# A Minibinder Against a Protein Tyrosine Phosphatase from Pleomorphomonas

The target is a protein tyrosine phosphatase from Pleomorphomonas; the sequence used may be one domain of it.

Target sequence: MALLLIGLPIGGFAVYVYHDRNFHRVLAGELYRSGQMSDKDLAIHIRTHGIRSVLNLRGAQPKQSWYVSEVGVSQALGVRHYDLALSADLDLKPSQRDELLRIMSEAPRPLLIHCKQGADRTGLAAALYLRHGKQRSLKEAGKQLSIWYGHFPWLGSGTGAMDRSLAAAEYPDGPTPDVANP

Starting binder, 69 residues, the first current lead: QELTEEEAIAKFKEWLKRKGFPDGGLAAIEAKYLPADDEDPDPNEDLSDRQQRARMKAFAEFLQELAAQ

Computed backbone of the complex, before any changes:
Amino acid sequence: MALLLIGLPIGGFAVYVYHDRNFHRVLAGELYRSGQMSDKDLAIHIRTHGIRSVLNLRGAQPKQSWYVSEVGVSQALGVRHYDLALSADLDLKPSQRDELLRIMSEAPRPLLIHCKQGADRTGLAAALYLRHGKQRSLKEAGKQLSIWYGHFPWLGSGTGAMDRSLAAAEYPDGPTPDVANP
Amino acid sequence: QELTEEEAIAKFKEWLKRKGFPDGGLAAIEAKYLPADDEDPDPNEDLSDRQQRARMKAFAEFLQELAAQ
Repeated sequence: MALLLIGLPIGGFAVYVYHDRNFHRVLAGELYRSGQMSDKDLAIHIRTHGIRSVLNLRGAQPKQSWYVSEVGVSQALGVRHYDLALSADLDLKPSQRDELLRIMSEAPRPLLIHCKQGADRTGLAAALYLRHGKQRSLKEAGKQLSIWYGHFPWLGSGTGAMDRSLAAAEYPDGPTPDVANP
Repeated sequence: QELTEEEAIAKFKEWLKRKGFPDGGLAAIEAKYLPADDEDPDPNEDLSDRQQRARMKAFAEFLQELAAQ
């Protein structure tokens, strides 16, 4: 039928982003991205797309009902669950980048990555996967950090940190503040 | 026929200025576009998450107005 993800009707953008929790296919059968979903919606997407692993970029929050529910749904459906706490407004440290890439390389496919809104932290992870995991161009990978996913780094937000972090990953052995000390 | 990302950004920036958000950005957008307390509540949502949600709502309104033209 209609391929609404490219050239999406303008009125449909709001429904697509907020109702479906910003769910998108990055690589068919391999990588999906989203905002945070309810346990019911997560279960639906896991079954629909055959998802075998989930990477939560909000980090482990075992006292929060949403986290307990997400882990529970994953366990009940035999889905591997990973946590890595990232900030949408802080540059990715080299150690965080390396751990992120390690998790994404090890995670059973298809993999779903998510944060809260599915735009900034999720966009960075998807971009790094494409750039360093699949050897796509920086330009192609950088489209994962776009206005169409809800990434607005120029609105006085700190989310430009995601764009800087993608760029910095081109120089993985460059100087870092943690190695510059006495 | 469809907007490029560059065109959409330019039009959105212009729309924000017309709505009165040129430099007051996040706080003004947050005040206008955050939902009522019971709409999609998340009491543990951090500041960046709330601000992003407000920005996405503003962009959705922009797109709705653009489509009405």

Nothing here was tested in the laboratory: the structures and every effect on binding are a model's predictions.

1. The first round makes two replacements in the binder, Glu5Ile + Ala60Trp, the first in helix 1 and the second in helix 3. Together they are predicted to be strongly harmful, so the starting design remains the current lead. In that lead, Glu5 lies against the target's Ser146 and Ile147, and its side chain hydrogen-bonds to the backbone of Ile147. Ala60 is a small residue resting on the target's Ala14. With both replacements the model finds no dependable placement for the binder, so there are no new contacts to compare. Isoleucine cannot form the hydrogen bond that glutamate makes, and tryptophan is far bulkier than alanine; either could plausibly be at fault, and this round cannot separate them.

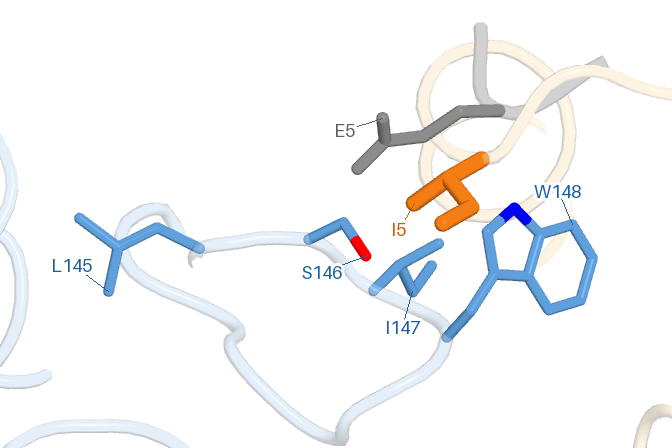
Glu5Ile laid onto the earlier design's pose, with the old side chain in gray, the new one in orange and the target's Leu145, Ser146, Ile147 and Trp148 in blue. Dashes in these pictures mark polar contacts in a single prediction; the text follows the consensus of the predictions, so the two can differ.

2. The next replacement is Glu2Leu, in the loop that precedes helix 1 of the binder. It is predicted to be harmless, with affinity about unchanged, and it is not carried forward. Glu2 has no steady contact with the target, and neither does Leu2. The one difference elsewhere is that the binder's Arg55 now also touches the target's Ser157. Exchanging a charged side chain for a greasy one probably matters little here because position 2 takes no real part in the interface.

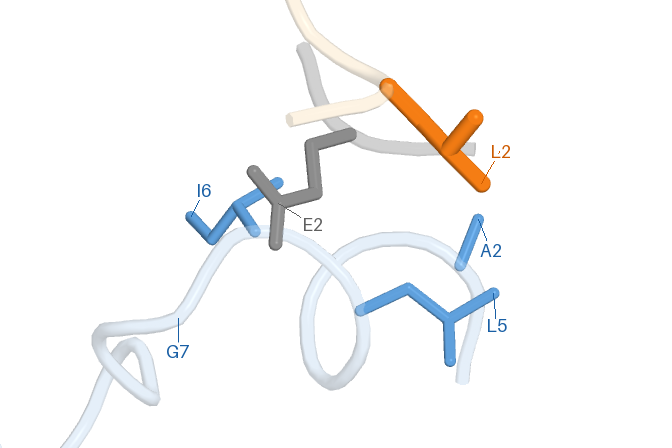
Glu2Leu in the binder, with the target's Ala2, Leu5, Ile6 and Gly7.

3. Two neighbors on the greasy face of helix 1 change together: Ile9Tyr + Phe12Tyr. The pair is expected to reduce affinity, and the current lead stands. Ile9 sits against the target's Ile147 and Trp154, while Phe12 sits against Phe152 and Trp154, so both belong to a largely nonpolar patch. The altered binder is given no reliable pose, which leaves its contacts unknown. Each tyrosine brings a polar hydroxyl group to this patch, and at position 9 a larger side chain as well, which may suit it poorly. Which of the two does more damage is not resolved.

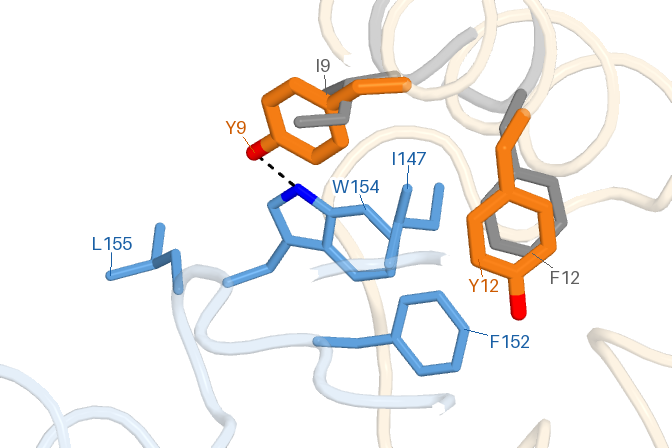
Ile9Tyr and Phe12Tyr in the binder, with the target's Ile147, Phe152, Trp154 and Leu155.

4. This round pairs Leu26Val, in helix 2, with Arg53Met, in helix 3. The combination is predicted to be harmless, and the current lead is kept without it. Leu26 rests on the target's Ser157; the shorter Val26 rests on neighboring Gly156 instead. Arg53 lies on the target's Gln117, and its backbone hydrogen-bonds to Tyr18; Met53 only grazes both residues. Elsewhere, the binder's Ile29 reaches the target's Leu155, and the side chain of Arg55 hydrogen-bonds to that residue's backbone. These gains may offset what is lost at position 53, though the pair cannot show how each replacement behaves alone.

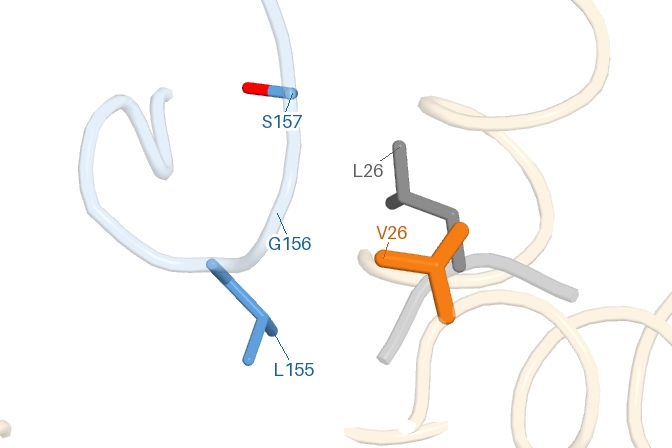
Leu26Val in the binder, with the target's Leu155, Gly156 and Ser157.

5. Position 2 is tried again, this time with Glu2Asp, which keeps the negative charge on a shorter side chain. It is predicted to be harmless, leaving affinity about where it was, and the current lead does not change. Asp2, like Glu2, makes no steady contact with the target. Small shifts appear elsewhere: the binder's Ile29 gains contact with the target's Leu155, while Met56 loses contact with Val17. Since the charge is retained and the residue stands clear of the target, little effect would be expected.

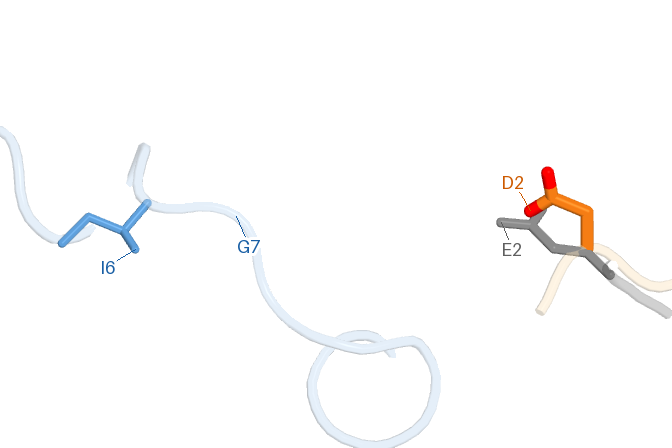
Glu2Asp in the binder, with the target's Ile6 and Gly7.

6. Toward the end of helix 3, the replacement is Gln64Asn. No real change in affinity is expected, and the current lead keeps its glutamine. Gln64 only skims the target's Ile10 and Ala14. The shorter Asn64 does more locally, resting on Ile10 and using its side chain to hydrogen-bond to the backbone of Gly11; the binder's Ala60 also meets the target's Phe13. Against this, Met56 loses both its packing on the target's Tyr18 and its backbone hydrogen bond to that residue. The local gain and the loss at Met56 may roughly cancel.

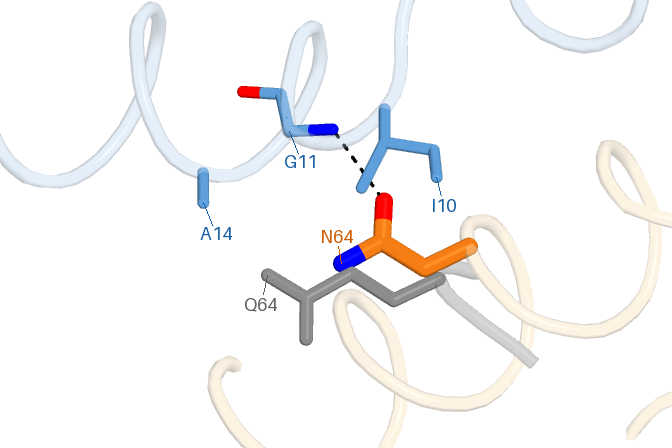
Gln64Asn in the binder, with the target's Ile10, Gly11 and Ala14.

7. Here Glu5Val, in helix 1, is made alone. It is predicted to be strongly harmful, and the current lead retains Glu5. That glutamate touches the target's Ser146 and Ile147 and hydrogen-bonds through its side chain to the backbone of Ile147. With valine the model cannot settle on a trustworthy pose. Valine is nonpolar and cannot supply that hydrogen bond, which is a likely reason for the loss. Because nothing else changes, this result shows that altering position 5 is enough to do serious predicted damage, and it makes Glu5Ile a strong suspect in round 1.

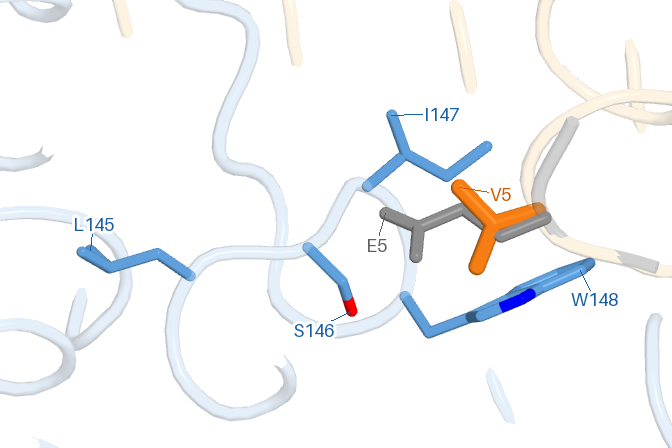
Glu5Val in the binder, with the target's Leu145, Ser146, Ile147 and Trp148.

8. In the middle of helix 3, the replacement is Gln52Thr. It is expected to enhance affinity greatly, and it is carried forward as part of the new current lead. Gln52 lies on the target's Gln117. Thr52 keeps that contact and adds a hydrogen bond to Asp120. Other contacts also shift: the binder's Asn44 hydrogen-bonds to the target's Gln61, Arg55 to Ser157, and Leu63 touches Trp148, while Met56 and Lys57 lose their backbone hydrogen bonds to Tyr18. A compact side chain with a hydroxyl group seems to suit the spot beside Asp120, although the contacts gained elsewhere may share in the benefit.

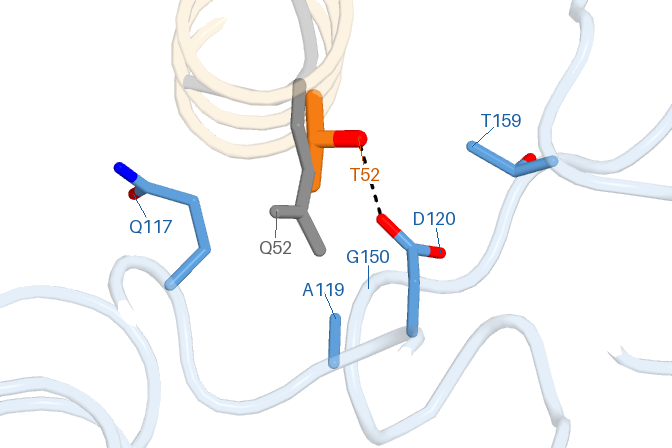
Gln52Thr in the binder, with the target's Gln117, Ala119, Asp120, Gly150 and Thr159.

9. With Thr52 in place, position 64 in helix 3 is changed by Gln64Ala. The replacement is predicted to be harmful, so the current lead keeps Gln64. In this lead, Gln64 has no steady contact with the target, whereas Ala64 rests on the target's Ile10. On contacts alone the change looks like a small gain, so they do not explain the predicted loss. The round is a useful caution that one added contact need not mean better predicted binding.

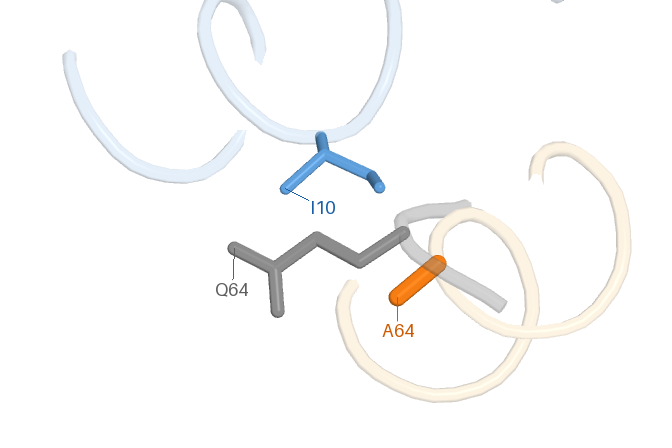
Gln64Ala in the binder, with the target's Ile10.

10. The replacement Arg53Lys, in helix 3, exchanges one positively charged side chain for another. It is nevertheless expected to reduce affinity, and Arg53 stays in the current lead. Both the arginine and the lysine lie on the target's Gln117, so the contact at the position itself is unchanged. The differences are farther away: the binder's Asn44 loses its hydrogen bond to the target's Gln61, and Ala67 loses its contact with Ile10. Those losses may contribute, but nothing at position 53 accounts for them directly.

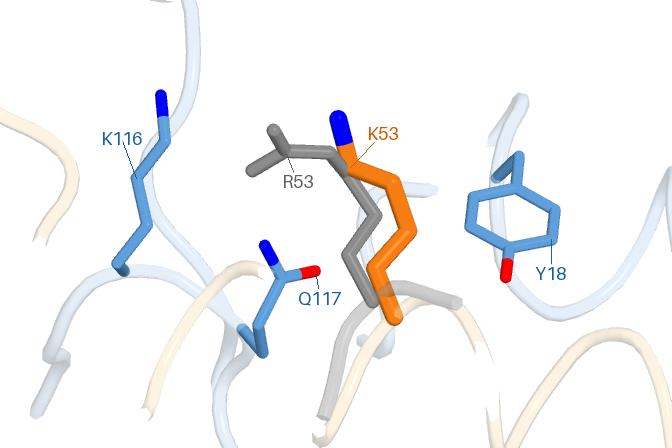
Arg53Lys in the binder, with the target's Tyr18, Lys116 and Gln117.

11. This round joins Glu45Ile, in the loop before helix 3, to Phe59Met, within that helix. Together they are predicted to be harmful, and neither enters the current lead. Glu45 touches the target's Lys116 and hydrogen-bonds to Gln117, but Ile45 has no steady contact. Phe59 lies against Ile147, Trp148 and Phe152; Met59 keeps the first and last, loses Trp148 and gains Phe13. The binder's Asp42 also loses its salt bridge with Lys116, and Asn44 its hydrogen bond to Gln61, while Lys57 gains a backbone hydrogen bond to Tyr18. Losing a negative charge beside a lysine is a plausible cause, but the aromatic ring is lost too, and the two effects are not separated.

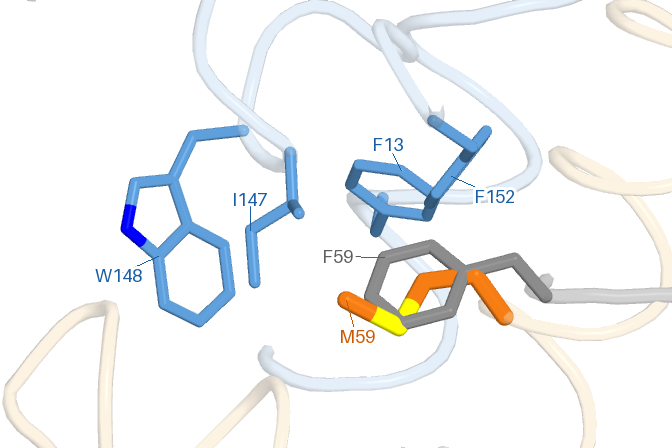
Phe59Met in the binder, with the target's Phe13, Ile147, Trp148 and Phe152.

12. Pro41Ala, in the loop before helix 3, is now combined with Gln64Ala. The pair is predicted to be helpful, and both replacements are carried into the new current lead. Position 41 has no steady contact with the target before or after. Ala64 again rests on the target's Ile10, though the binder's Ala67 leaves that residue. Next to position 41, the backbone of Asp40 gains a hydrogen bond to Lys116, and the side chain of Arg53 gains one to Gln117. Alanine lacks proline's rigid ring, which may let the loop settle better. Gln64Ala alone was predicted to be harmful in round 9, so the benefit appears to depend on Pro41Ala.

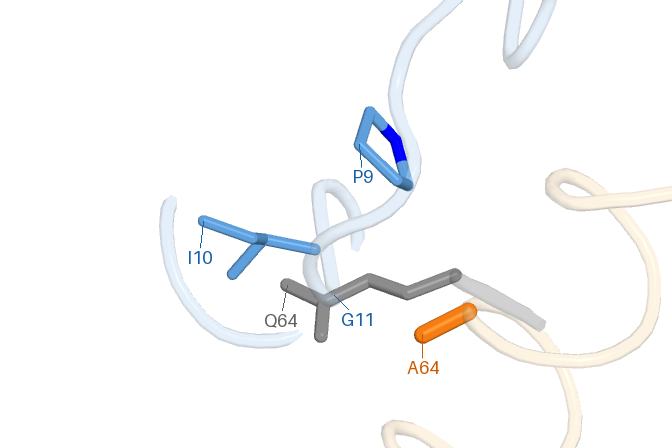
Gln64Ala in the binder, with the target's Pro9, Ile10 and Gly11.

13. In helix 3, Arg55Lys again keeps a positive charge while changing the side chain that carries it. It is predicted to be harmless, and the current lead keeps arginine. Arg55 touches the target's Phe152, Leu155 and Ser157, and its side chain hydrogen-bonds to Ser157 and to the backbones of Phe152 and Leu155. Lys55 retains most of this, giving up the bond to the backbone of Leu155 and the packing on Ser157. The binder's Leu26 now covers Ser157, and Ala67 returns to Ile10. Lysine is also long and positively charged, which probably explains why so much survives.

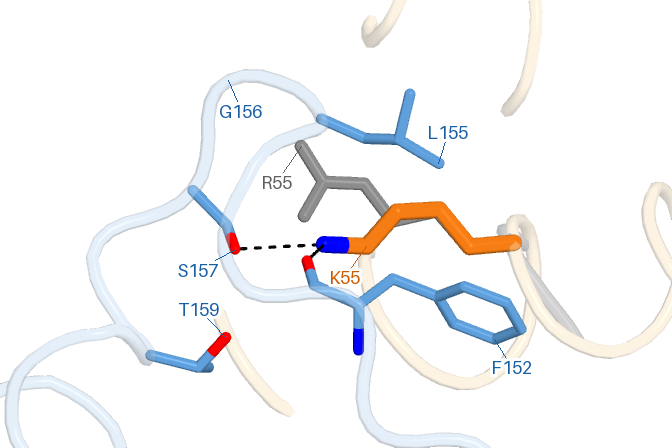
Arg55Lys in the binder, with the target's Phe152, Leu155, Gly156, Ser157 and Thr159.

14. Two helix 3 positions change at once in Asp49Glu + Arg55Leu. Little change in affinity is expected, and the current lead is left as it was. Asp49 touches the target's Lys116 and forms a salt bridge with Arg121. Glu49, with the same charge on a longer side chain, keeps both and adds a salt bridge with Arg58. Leu55 keeps only the packing on Phe152, losing the hydrogen bonds of Arg55. The binder's Leu26 and Met56 gain contacts with Ser157 and Phe152, while Leu16 and Asn44 lose theirs with Leu155 and Gln64. Gains around the acid may balance losses at position 55, but the pair does not prove it.

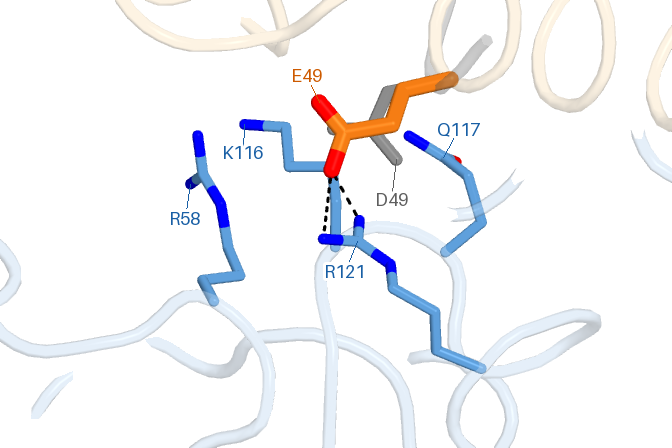
Asp49Glu in the binder, with the target's Arg58, Lys116, Gln117 and Arg121.

15. The replacement Ala64Gln restores the original residue in helix 3 while leaving Ala41 and Thr52 in place. It is predicted to be harmless, and the current lead keeps Ala64. Ala64 rests on the target's Ile10, whereas Gln64 merely brushes Gly11, so losing this small contact seems to cost little. The result also clarifies round 12: with Pro41Ala present and Gln64Ala undone, predicted affinity stays about the same. That points to Pro41Ala as the main source of the earlier gain.

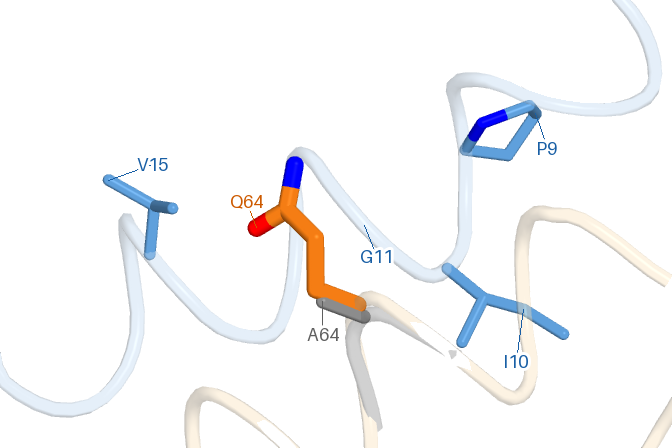
Ala64Gln in the binder, with the target's Pro9, Ile10, Gly11 and Val15.

16. Asp40Ser, in the loop before helix 3, is paired with Phe59Ala, in the helix itself. The two together are predicted to be strongly harmful, and the current lead retains both original residues. Asp40 forms a salt bridge with the target's Arg21 and a backbone hydrogen bond to Lys116; Ser40 has no steady contact. Phe59 covers Ile147, Trp148 and Phe152, but Ala59 reaches only Phe152. The binder's Glu5 also leaves Ile147, Asp42 loses its salt bridge with Arg58, and Asn44 its hydrogen bond to Gln61. A lost charge and a lost aromatic ring are both credible causes, and the round does not apportion the damage.

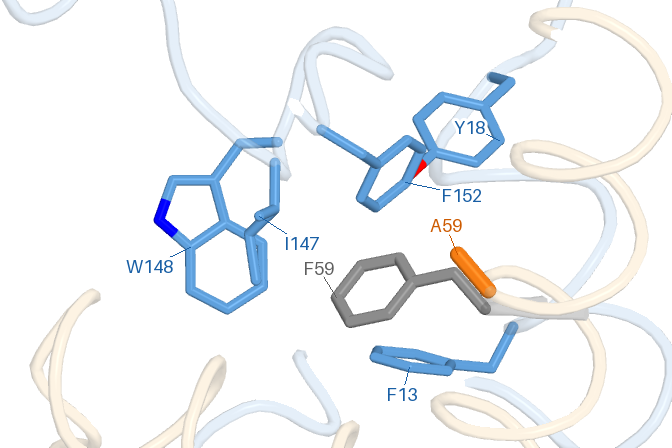
Phe59Ala in the binder, with the target's Phe13, Tyr18, Ile147, Trp148 and Phe152.

17. Position 53 of helix 3 is revisited with Arg53Asn, which removes the positive charge and shortens the side chain. The replacement is expected to reduce affinity, so Arg53 remains. Arg53 packs on the target's Gln117 and hydrogen-bonds to it, despite lying near the like-charged Lys116. Asn53 keeps the packing but not the bond. The binder's Asp40 loses its backbone hydrogen bond to Lys116 and Asn44 its bond to Gln61, while Glu45 and Met56 gain contacts with Lys116 and Gln117. Asparagine's shorter reach may explain the bond lost at position 53; easing the charge clash evidently does not compensate in the prediction.

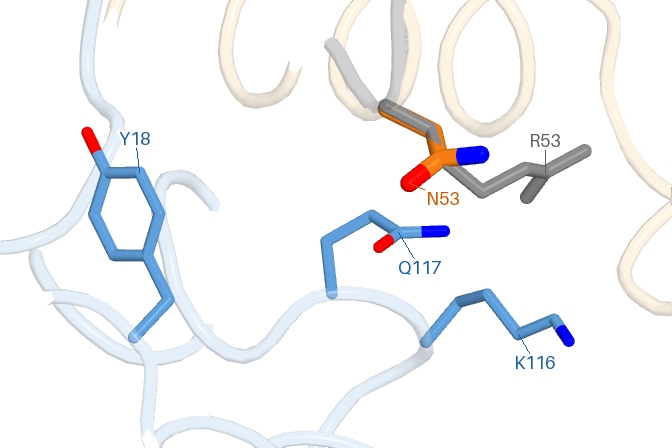
Arg53Asn in the binder, with the target's Tyr18, Lys116 and Gln117.

The best design overall is the lead from round 12, which carries Pro41Ala + Gln52Thr + Gln64Ala and is predicted to bind far better than the starting design.

Final binder sequence: QELTEEEAIAKFKEWLKRKGFPDGGLAAIEAKYLPADDEDADPNEDLSDRQTRARMKAFAEFLAELAAQ

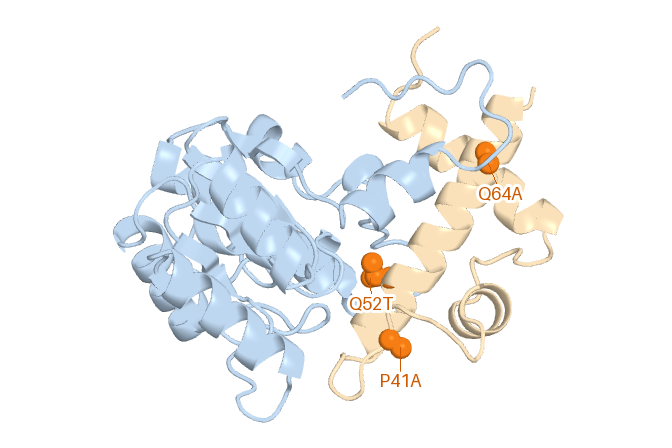
The whole final complex, with the target in pale blue, the binder in pale orange and the side chains that differ from the start as orange spheres.

**What this target wants from a binder**

The predictions favor a binder that matches two kinds of surface. The first is the greasy area around the target's Ile147, Trp148, Phe152 and Trp154. Ile9, Phe12 and Phe59 cover it, and nonpolar side chains, aromatic at 12 and 59, are the safer choice. Tyrosines at 9 and 12 together are predicted to be harmful, as are both pairs that shrink Phe59, though no round tests any of these three positions alone. At the edge of this area, position 5 needs glutamate: valine alone is strongly harmful in prediction, and isoleucine fares as badly in a pair.

The second surface is positively charged, formed by the target's Arg21, Arg58, Lys116 and Arg121. Acids at 40, 42, 45 and 49 suit it. Losing the acid at 40 or 45 accompanies predicted harm, each time alongside a change at Phe59, while glutamate at 49 appears tolerable in a pair. Position 42 is never varied.

Between these surfaces, threonine at 52 is strongly favored beside Asp120. Arginine is the best-supported choice at 53, where lysine and asparagine are each predicted to be harmful; methionine is harmless only in a pair and in the starting design. Position 55 tolerates lysine, and leucine in a pair. Alanine at 41 appears helpful without touching the target, and with it in place position 64 accepts alanine or glutamine. Position 2 is free to vary. The changes to avoid are those that remove the hydrogen-bonding side chain at 5, strip acids from the charged side, or trim the aromatic ring at 59.